A binder for this site on the S-adenosylmethionine decarboxylase proenzyme of Katanobacteria faces a mixed surface. Aromatic and aliphatic side chains sit on β-strands beside charged ones, so the binder must cover oily patches without leaving charges stripped of water and unpaired. All structures and outcomes here are computed, so read every effect on binding as a prediction, not a measurement.

Target sequence: MKIKKYHQIFDIDNCNKNIKDDQILRDTLQKIAAEVGTKVSEGPVNEECSPENSGYSGLCVVEHARVALQASGETNTIHADIFSFKEWDKEKILKLLLDTFSTKTSEVKNKEMWWG

Starting minibinder, 93 residues: SEYDELIRKAKELLEEIEKDEEKDPRELVRKYFYRISLFLAAVNGMPPVTALDGLFIVKAYDLKTVEDVKEFLRDELESILEFIERKKREAEN

The two are predicted to dock like this:
């Protein structure tokens, strides 16, 4: 049975101070998950990075997808990784990430693929 | 070429999956789905997906038997082989 799968990543560098705010990062993960899916099938599973290089690593599973958000205060970068059987509004996710984390010097790498 | 090596390794993985006598459908996914995704990472630069992503598919599409899962994994790997072969042809132009 062929199942179409969609995978997208966002890498944003030169992020602002919000990259170091755990509550903003957690809220962002929840907002992405809400936009990608209709209902969380498992609650967010969050993992913190090692203490020496503090950052955020969060994972949320929704009905048709999972969303990972990884941030590094050491490199001022954020990485979002979305995998789903259904498409989502990619422009809303990009806008959310840029509005929340970017600066005037940020570069965004957006890569996507589907297969199946 | 590097594409030829990837194609050879992908075909070897397909044979490994077909020969595997594992009785638990979910263990087949845990064992192979990540390894399959590494081929896309190698050719397309996407990060690999996880065993959890594969198990999510198994649950969402109600894949209950070893045969169902092997068909799923075979279809995944064959789709990836088609993608690698297309990339090889593009690189030769």
């Amino acid at each position: 049975m062929k199942i179409k799968k969609y995978h997208q990543i966002f890498d944003i560098d030169n992020c602002n101070k919000n990259i170091k705010d755990d509550q903003i990062l957690r809220d962002t993960l929840q907002k992405i998950a809400a936009e990608v899916g209709t209902k969380v099938s498992e609650g967010p599973v969050n993992e913190e990075c090692s203490p020496e290089n503090s950052g955020y690593s969060g994972l949320c599973v929704v009905e048709h997808a999972r969303v990972a958000l990884q941030a590094s205060g050491e490199t001022n970068t954020i990485h979002a990784d979305i995998f789903s059987f259904k498409e989502w509004d990619k422009e809303k996710i990009l806008k959310l990430l840029l509005d929340t984390f970017s600066t005037k010097t940020s570069e965004v790498k957006n890569k996507e693929m589907w297969w199946g | 070429s590097e594409y030829d090596e990837l194609i050879r390794k992908a075909k070897e993985l397909l044979e490994e999956i077909e020969k595997d006598e594992e009785k638990d459908p979910r263990e087949l996914v845990r064992k192979y789905f990540y390894r399959i995704s590494l081929f896309l990472a190698a050719v397309n630069g996407m990060p690999p997906v996880t065993a959890l992503d594969g198990l999510f598919i198994v649950k969402a599409y109600d894949l209950k038997t070893v045969e169902d899962v092997k068909e799923f994994l075979r279809d995944e790997l064959e789709s990836i082989l088609e993608f690698i072969e297309r990339k090889k042809r593009e690189a030769e132009n």

Each variant makes one substitution in the parent, meaning the best design so far. Both chains have a Phe83, so watch which is meant.

## Variant 1: V49P

Might the V49P variant be expected to bind the target more poorly? No; it is predicted to bind better. In a binder loop, Val49 touches target His7 and Phe83, whereas proline touches target Phe83 and Trp115. Its ring may stiffen the loop while fitting against these aromatics. V49P is carried forward.

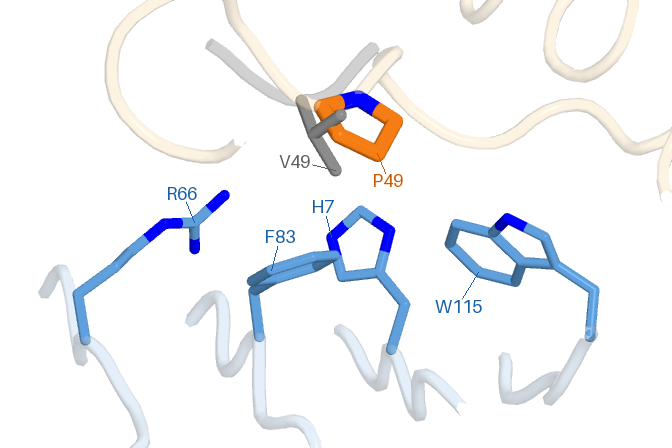
V49P near target His7, Arg66, Phe83 and Trp115, with the old side chain gray, the new one orange and target residues blue. Dashes in these pictures mark polar contacts in a single prediction; the text goes by what most predictions agree on, which may be fewer bonds.

## Variant 2: F56M

Would one expect F56M to bind less well than the parent? No; better binding is expected. In helix 3, binder Phe56 meets target Val61, Glu63, His64, Ala65 and Phe85. Methionine trades the first two for target Arg66 and Phe83, suggesting that a less bulky nonpolar group settles more easily here. F56M joins the parent.

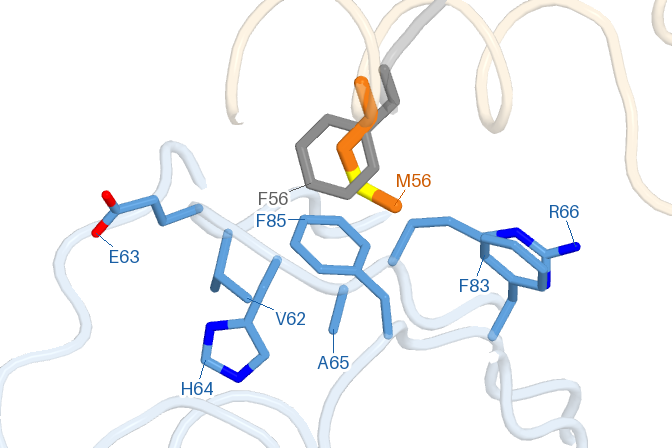
F56M beside target residues Val62 through Arg66, Phe83 and Phe85.

## Variant 3: F83E

Which word fits the predicted binding of F83E: stronger or weaker? Neither; about equal. The binder's Phe83, in helix 4, rests on target Met113, while glutamate finds no lasting partner. That contact apparently contributes little, and the parent stays.

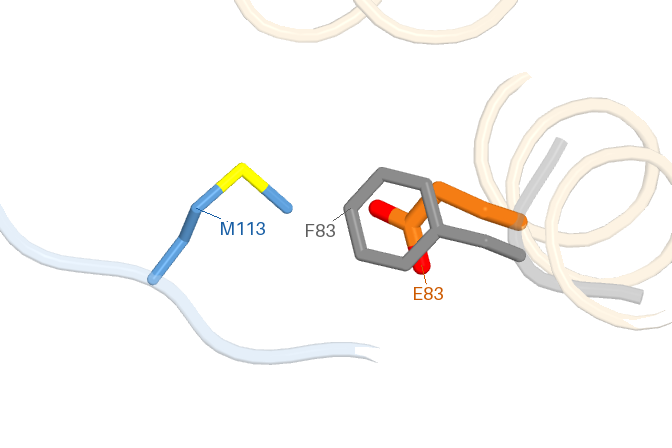
The binder's F83E substitution beside target Met113.

## Variant 4: L40W

Does L40W push the modelled affinity up or down? Down. In helix 2, binder Leu40 lies against target Met113 and Trp115, and so does tryptophan. The unchanged partners do not explain the loss, though the larger ring may fit awkwardly. Leucine stays.

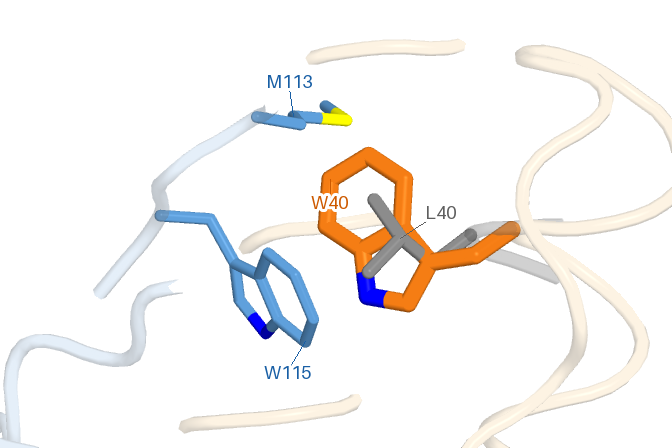
L40W with target Met113 and Trp115.

## Variant 5: N44K

If N44K were built, would it beat the parent at binding? Probably not; it is predicted to fall short. Binder Asn44, in helix 2, makes a backbone hydrogen bond with target Lys111 and touches target Met113. Lysine keeps only the latter contact. Binder Met46 also loses target Gln8 and Ile9, and binder Phe83 loses target Met113. The hydrogen bond may hold this region in place, and Asn44 is retained.

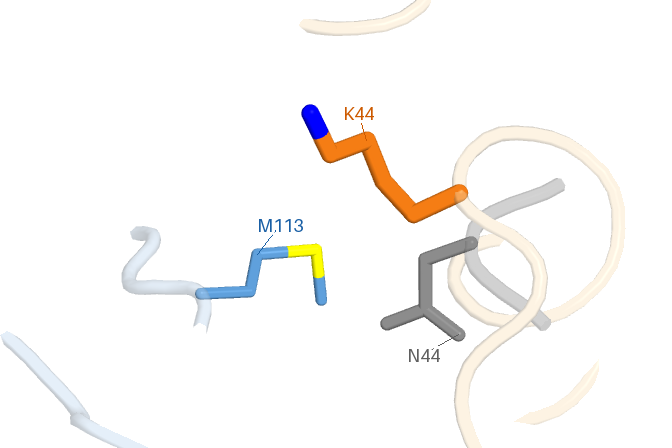
N44K next to target Met113.

## Variant 6: E76I

Would E76I bind more weakly than the parent, or more strongly? Far more weakly, by prediction. Binder Glu76, in helix 4, forms a salt bridge with target Lys5 and a hydrogen bond with target Trp115. An isoleucine side chain can do neither, a plausible cause, although this variant cannot be placed reliably on the target. The parent stands.

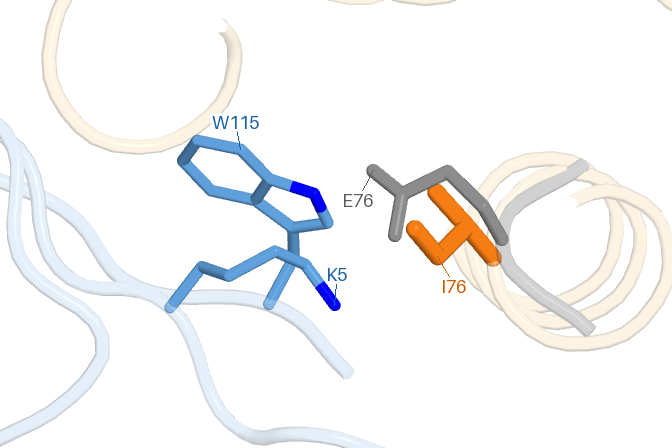
E76I laid onto the parent's pose, with target Lys5 and Trp115.

## Variant 7: M46Q

Might M46Q be expected to bind more poorly? Yes, much poorer binding is expected. From its loop, binder Met46 reaches target His7, Gln8 and Ile9 on one strand and Lys111, Glu112 and Met113 on another. Glutamine retains only Ile9 and Lys111 of these. Though similar in length, it ends in a polar amide that is probably costly to bury. Methionine stays.

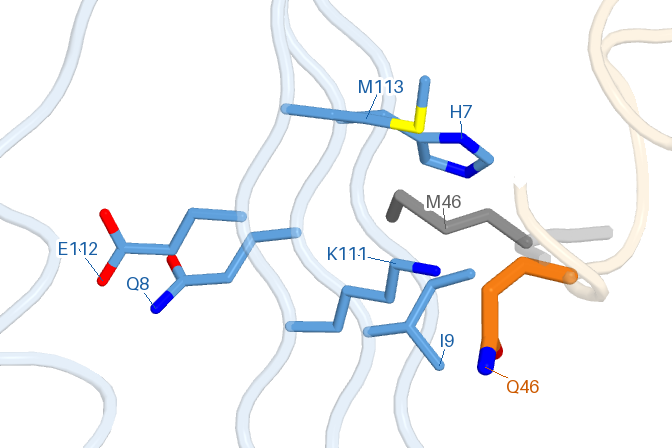
M46Q among target His7 through Ile9 and Lys111 through Met113.

## Variant 8: D53L

Would one expect D53L to bind less well than the parent? Yes, far weaker binding is predicted. Binder Asp53, in helix 3, pairs its charge with target Arg66 and touches target Phe83. No dependable bound arrangement emerges for leucine, but losing the salt bridge is a likely cause. Aspartate is kept.

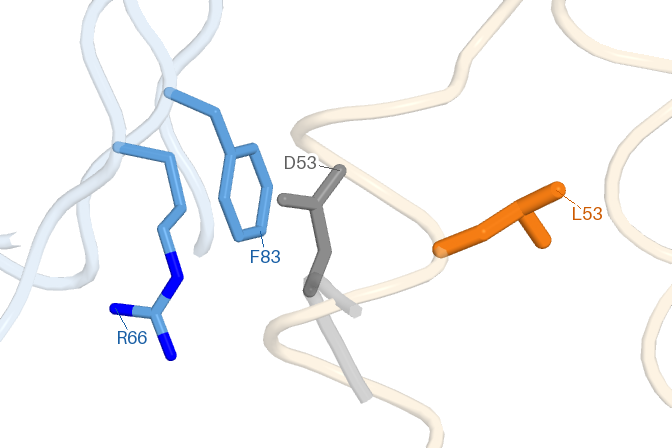
D53L with target Arg66 and Phe83.

## Variant 9: M46W

Is stronger or weaker the word for M46W's predicted binding? Weaker. Tryptophan keeps the loop methionine's partners except target Gln8, and binder Asp75 gains target Lys2. Being nonpolar seems insufficient here: a rigid ring may follow the strands less closely than a flexible chain. The parent is unchanged.

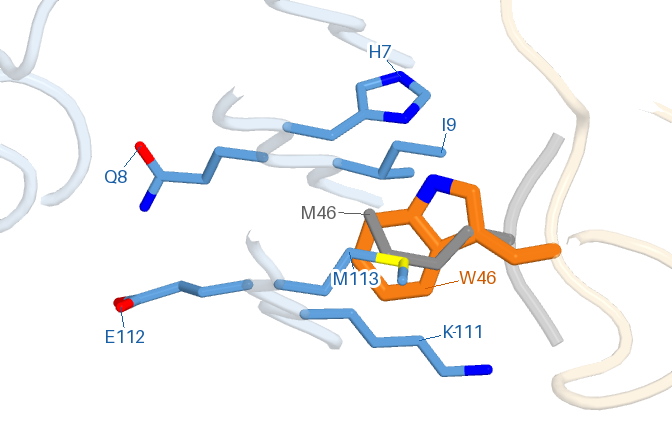
M46W against target His7 through Ile9 and Lys111 through Met113.

## Variant 10: L52V

In your opinion, does L52V move the computed affinity up or down? Neither direction, it seems. Binder Leu52, in helix 3, only grazes target Leu59 and Val61, and valine grazes just the latter. Binder Asp53 loses some packing against target Arg66, without evident cost. Position 52 looks peripheral, and leucine stays.

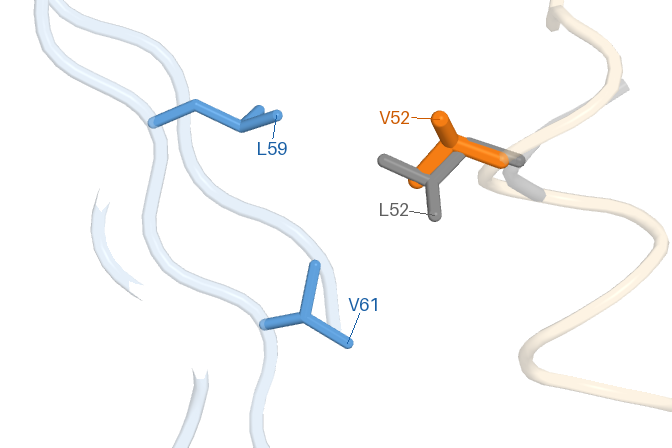
L52V near target Leu59 and Val61.

## Variant 11: N44I

Assuming N44I were made, would it outdo the parent? Probably not; weaker binding is predicted. Isoleucine still touches target Met113 from helix 2, but the backbone hydrogen bond with target Lys111 disappears, and binder Met46 loses target Gln8. Lysine incurs these losses too, supporting an anchoring role for Asn44, which remains.

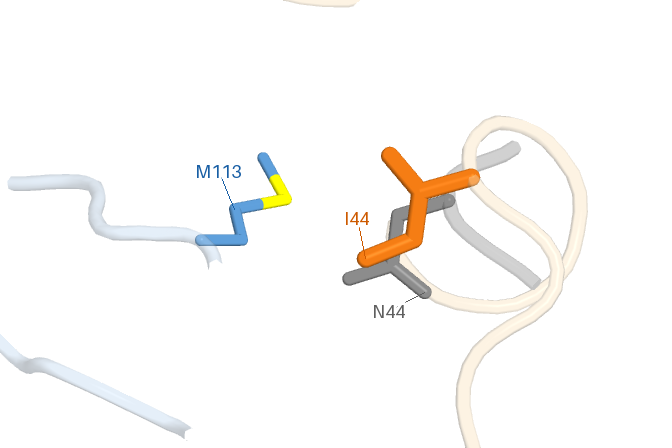
N44I beside target Met113.

## Variant 12: E76D

Would E76D hold the target more weakly than the parent, or more strongly? More strongly, the prediction says. Aspartate preserves the salt bridge to target Lys5 and the hydrogen bond to target Trp115. Binder Glu71, Asp75 and Ile80 gain contacts with target Met1, Lys2 and Trp115, respectively, while binder Met46 loses target Met113. The shorter acid may draw helix 4 closer. E76D is carried forward.

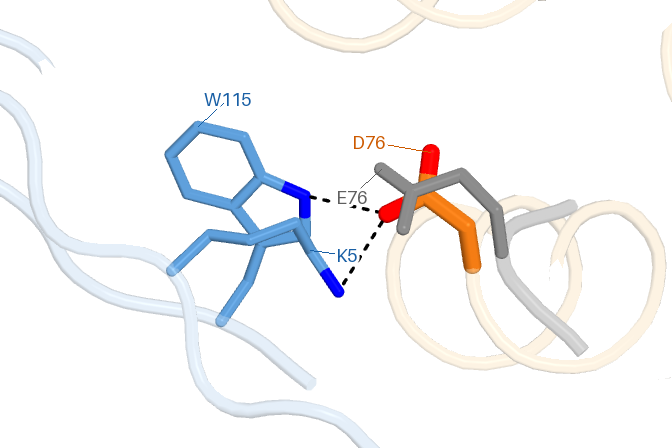
E76D with target Lys5 and Trp115.

## Variant 13: P49A

Should we expect poorer binding from P49A? Yes, much poorer binding is expected. Alanine touches target Phe83 and Trp115, as proline does. Elsewhere, binder Phe33 gains target Lys5 and binder Met46 loses target Gln8. These shifts hardly explain so large a drop, which may reflect the loss of proline's restraint on the loop. Proline stays.

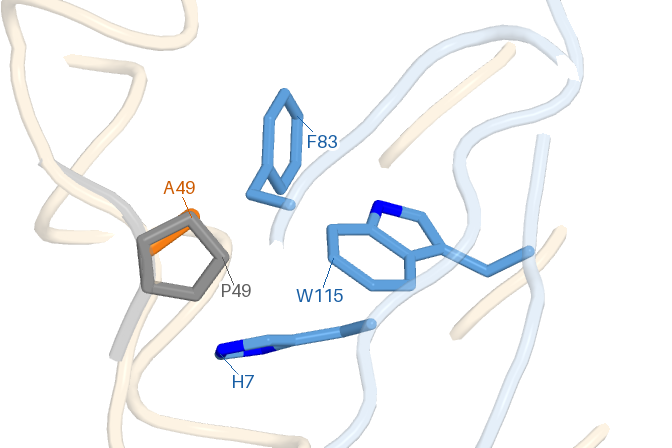
P49A near target His7, Phe83 and Trp115.

## Variant 14: D53V

Would you expect D53V to bind less well than the parent? Yes, weaker binding is predicted. Valine still meets target Phe83 but gives up target Arg66 and the salt bridge. Binder Met56 and Ile57 also lose target Phe83, so the charge pair may help position helix 3. Asp53 remains.

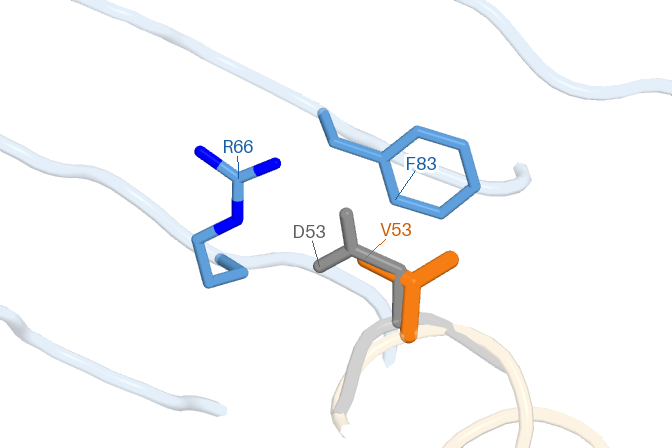
D53V beside target Arg66 and Phe83.

## Variant 15: P47F

Which describes the modelled binding of P47F: stronger or weaker? Weaker, by a wide margin. In the parent, loop residue Pro47 sits against target Ile9. The variant's placement is too uncertain to assign contacts, but phenylalanine could crowd the strand or alter the loop's shape. Proline is retained.

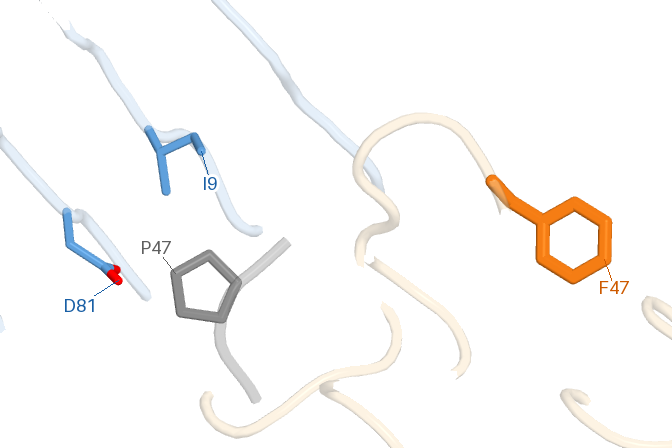
P47F laid onto the parent's pose, with target Ile9 and Asp81.

## Variant 16: A60H

Does A60H send the predicted affinity up or down? Neither way, it seems. Binder Ala60, in helix 3, touches target Phe85. Histidine keeps that contact and adds packing and a hydrogen bond with target Glu63. The new bond may only repay the cost of displacing water. Alanine stays.

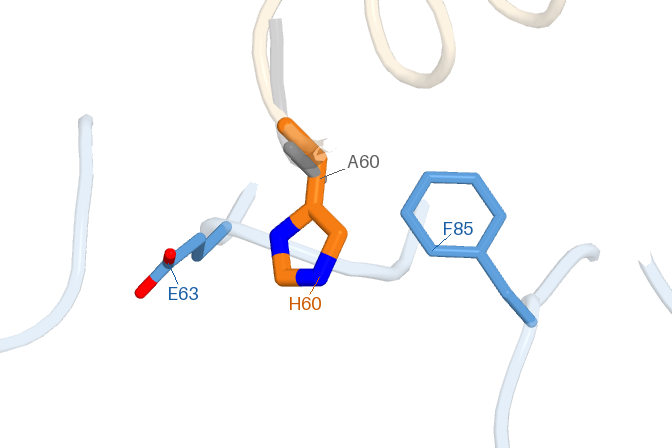
A60H with target Glu63 and Phe85.

## Variant 17: Y61Q

If built, would Y61Q beat the parent at binding? Probably not; they are predicted to be even. Binder Tyr61, in helix 3, contacts target Ile3 and Phe85, while glutamine reaches only the former. The aromatic contact appears dispensable, and the parent stands.

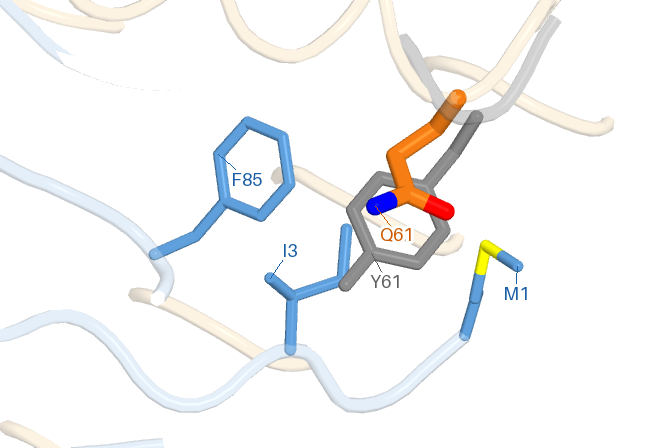
Y61Q near target Met1, Ile3 and Phe85.

## Variant 18: M56V

Would M56V bind more weakly than the parent, or more strongly? Probably neither; predicted binding is roughly equal. In the current parent, Met56 meets target Ala65, Phe83 and Phe85. Valine meets target His64 instead, and binder Leu52 gains target Leu59. Repacking along helix 3 may compensate for the smaller side chain. Methionine is kept.

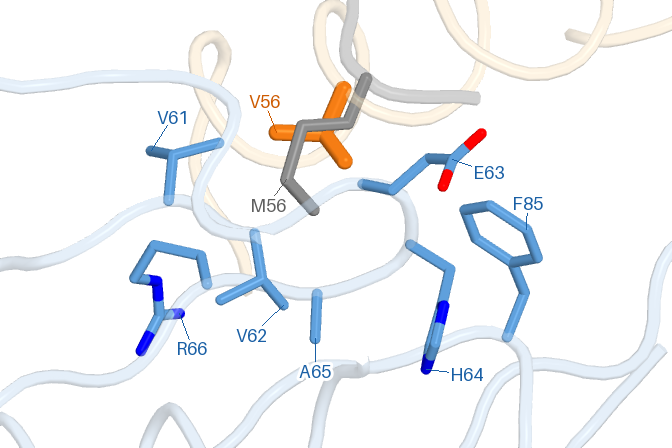
M56V beside target residues Val61 through Arg66 and Phe85.

## What the target wants

The best design combines V49P, F56M and E76D. It is predicted to bind far better than the start, and its interface is modelled with confidence.

Final sequence: SEYDELIRKAKELLEEIEKDEEKDPRELVRKYFYRISLFLAAVNGMPPPTALDGLMIVKAYDLKTVEDVKEFLRDDLESILEFIERKKREAEN

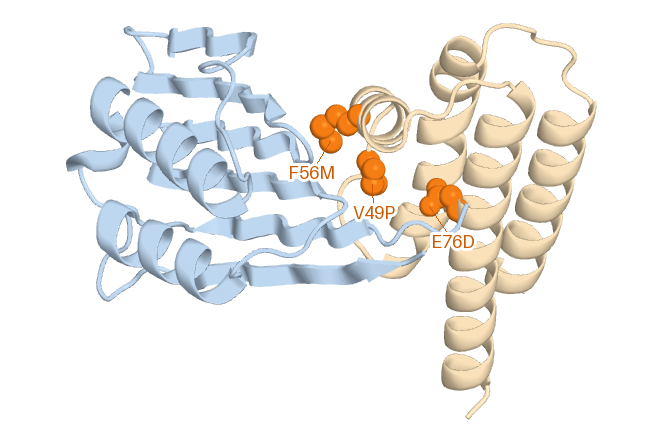
The whole final complex, with the target pale blue, the binder pale orange and side chains that differ from the start as orange spheres.

The predictions favor two acidic anchors on the binder: Asp53 facing target Arg66, and Asp76, in preference to glutamate, facing target Lys5 and Trp115. They also favor a binder loop with flexible, nonpolar Met46 spanning two target strands, Pro47 against target Ile9, and Pro49 against target Phe83 and Trp115. In helix 2, the preferred residues are hydrogen-bonding Asn44 and moderately sized Leu40. At binder position 56, methionine fares better than phenylalanine, and valine does about as well as methionine.

Binder positions 52, 60, 61 and 83 each tolerate the one substitution tried. The predictions argue against replacing either acid with a hydrocarbon side chain, giving up Asn44 or either loop proline, putting a polar amide at 46, or introducing large aromatics at 40, 46 or 47.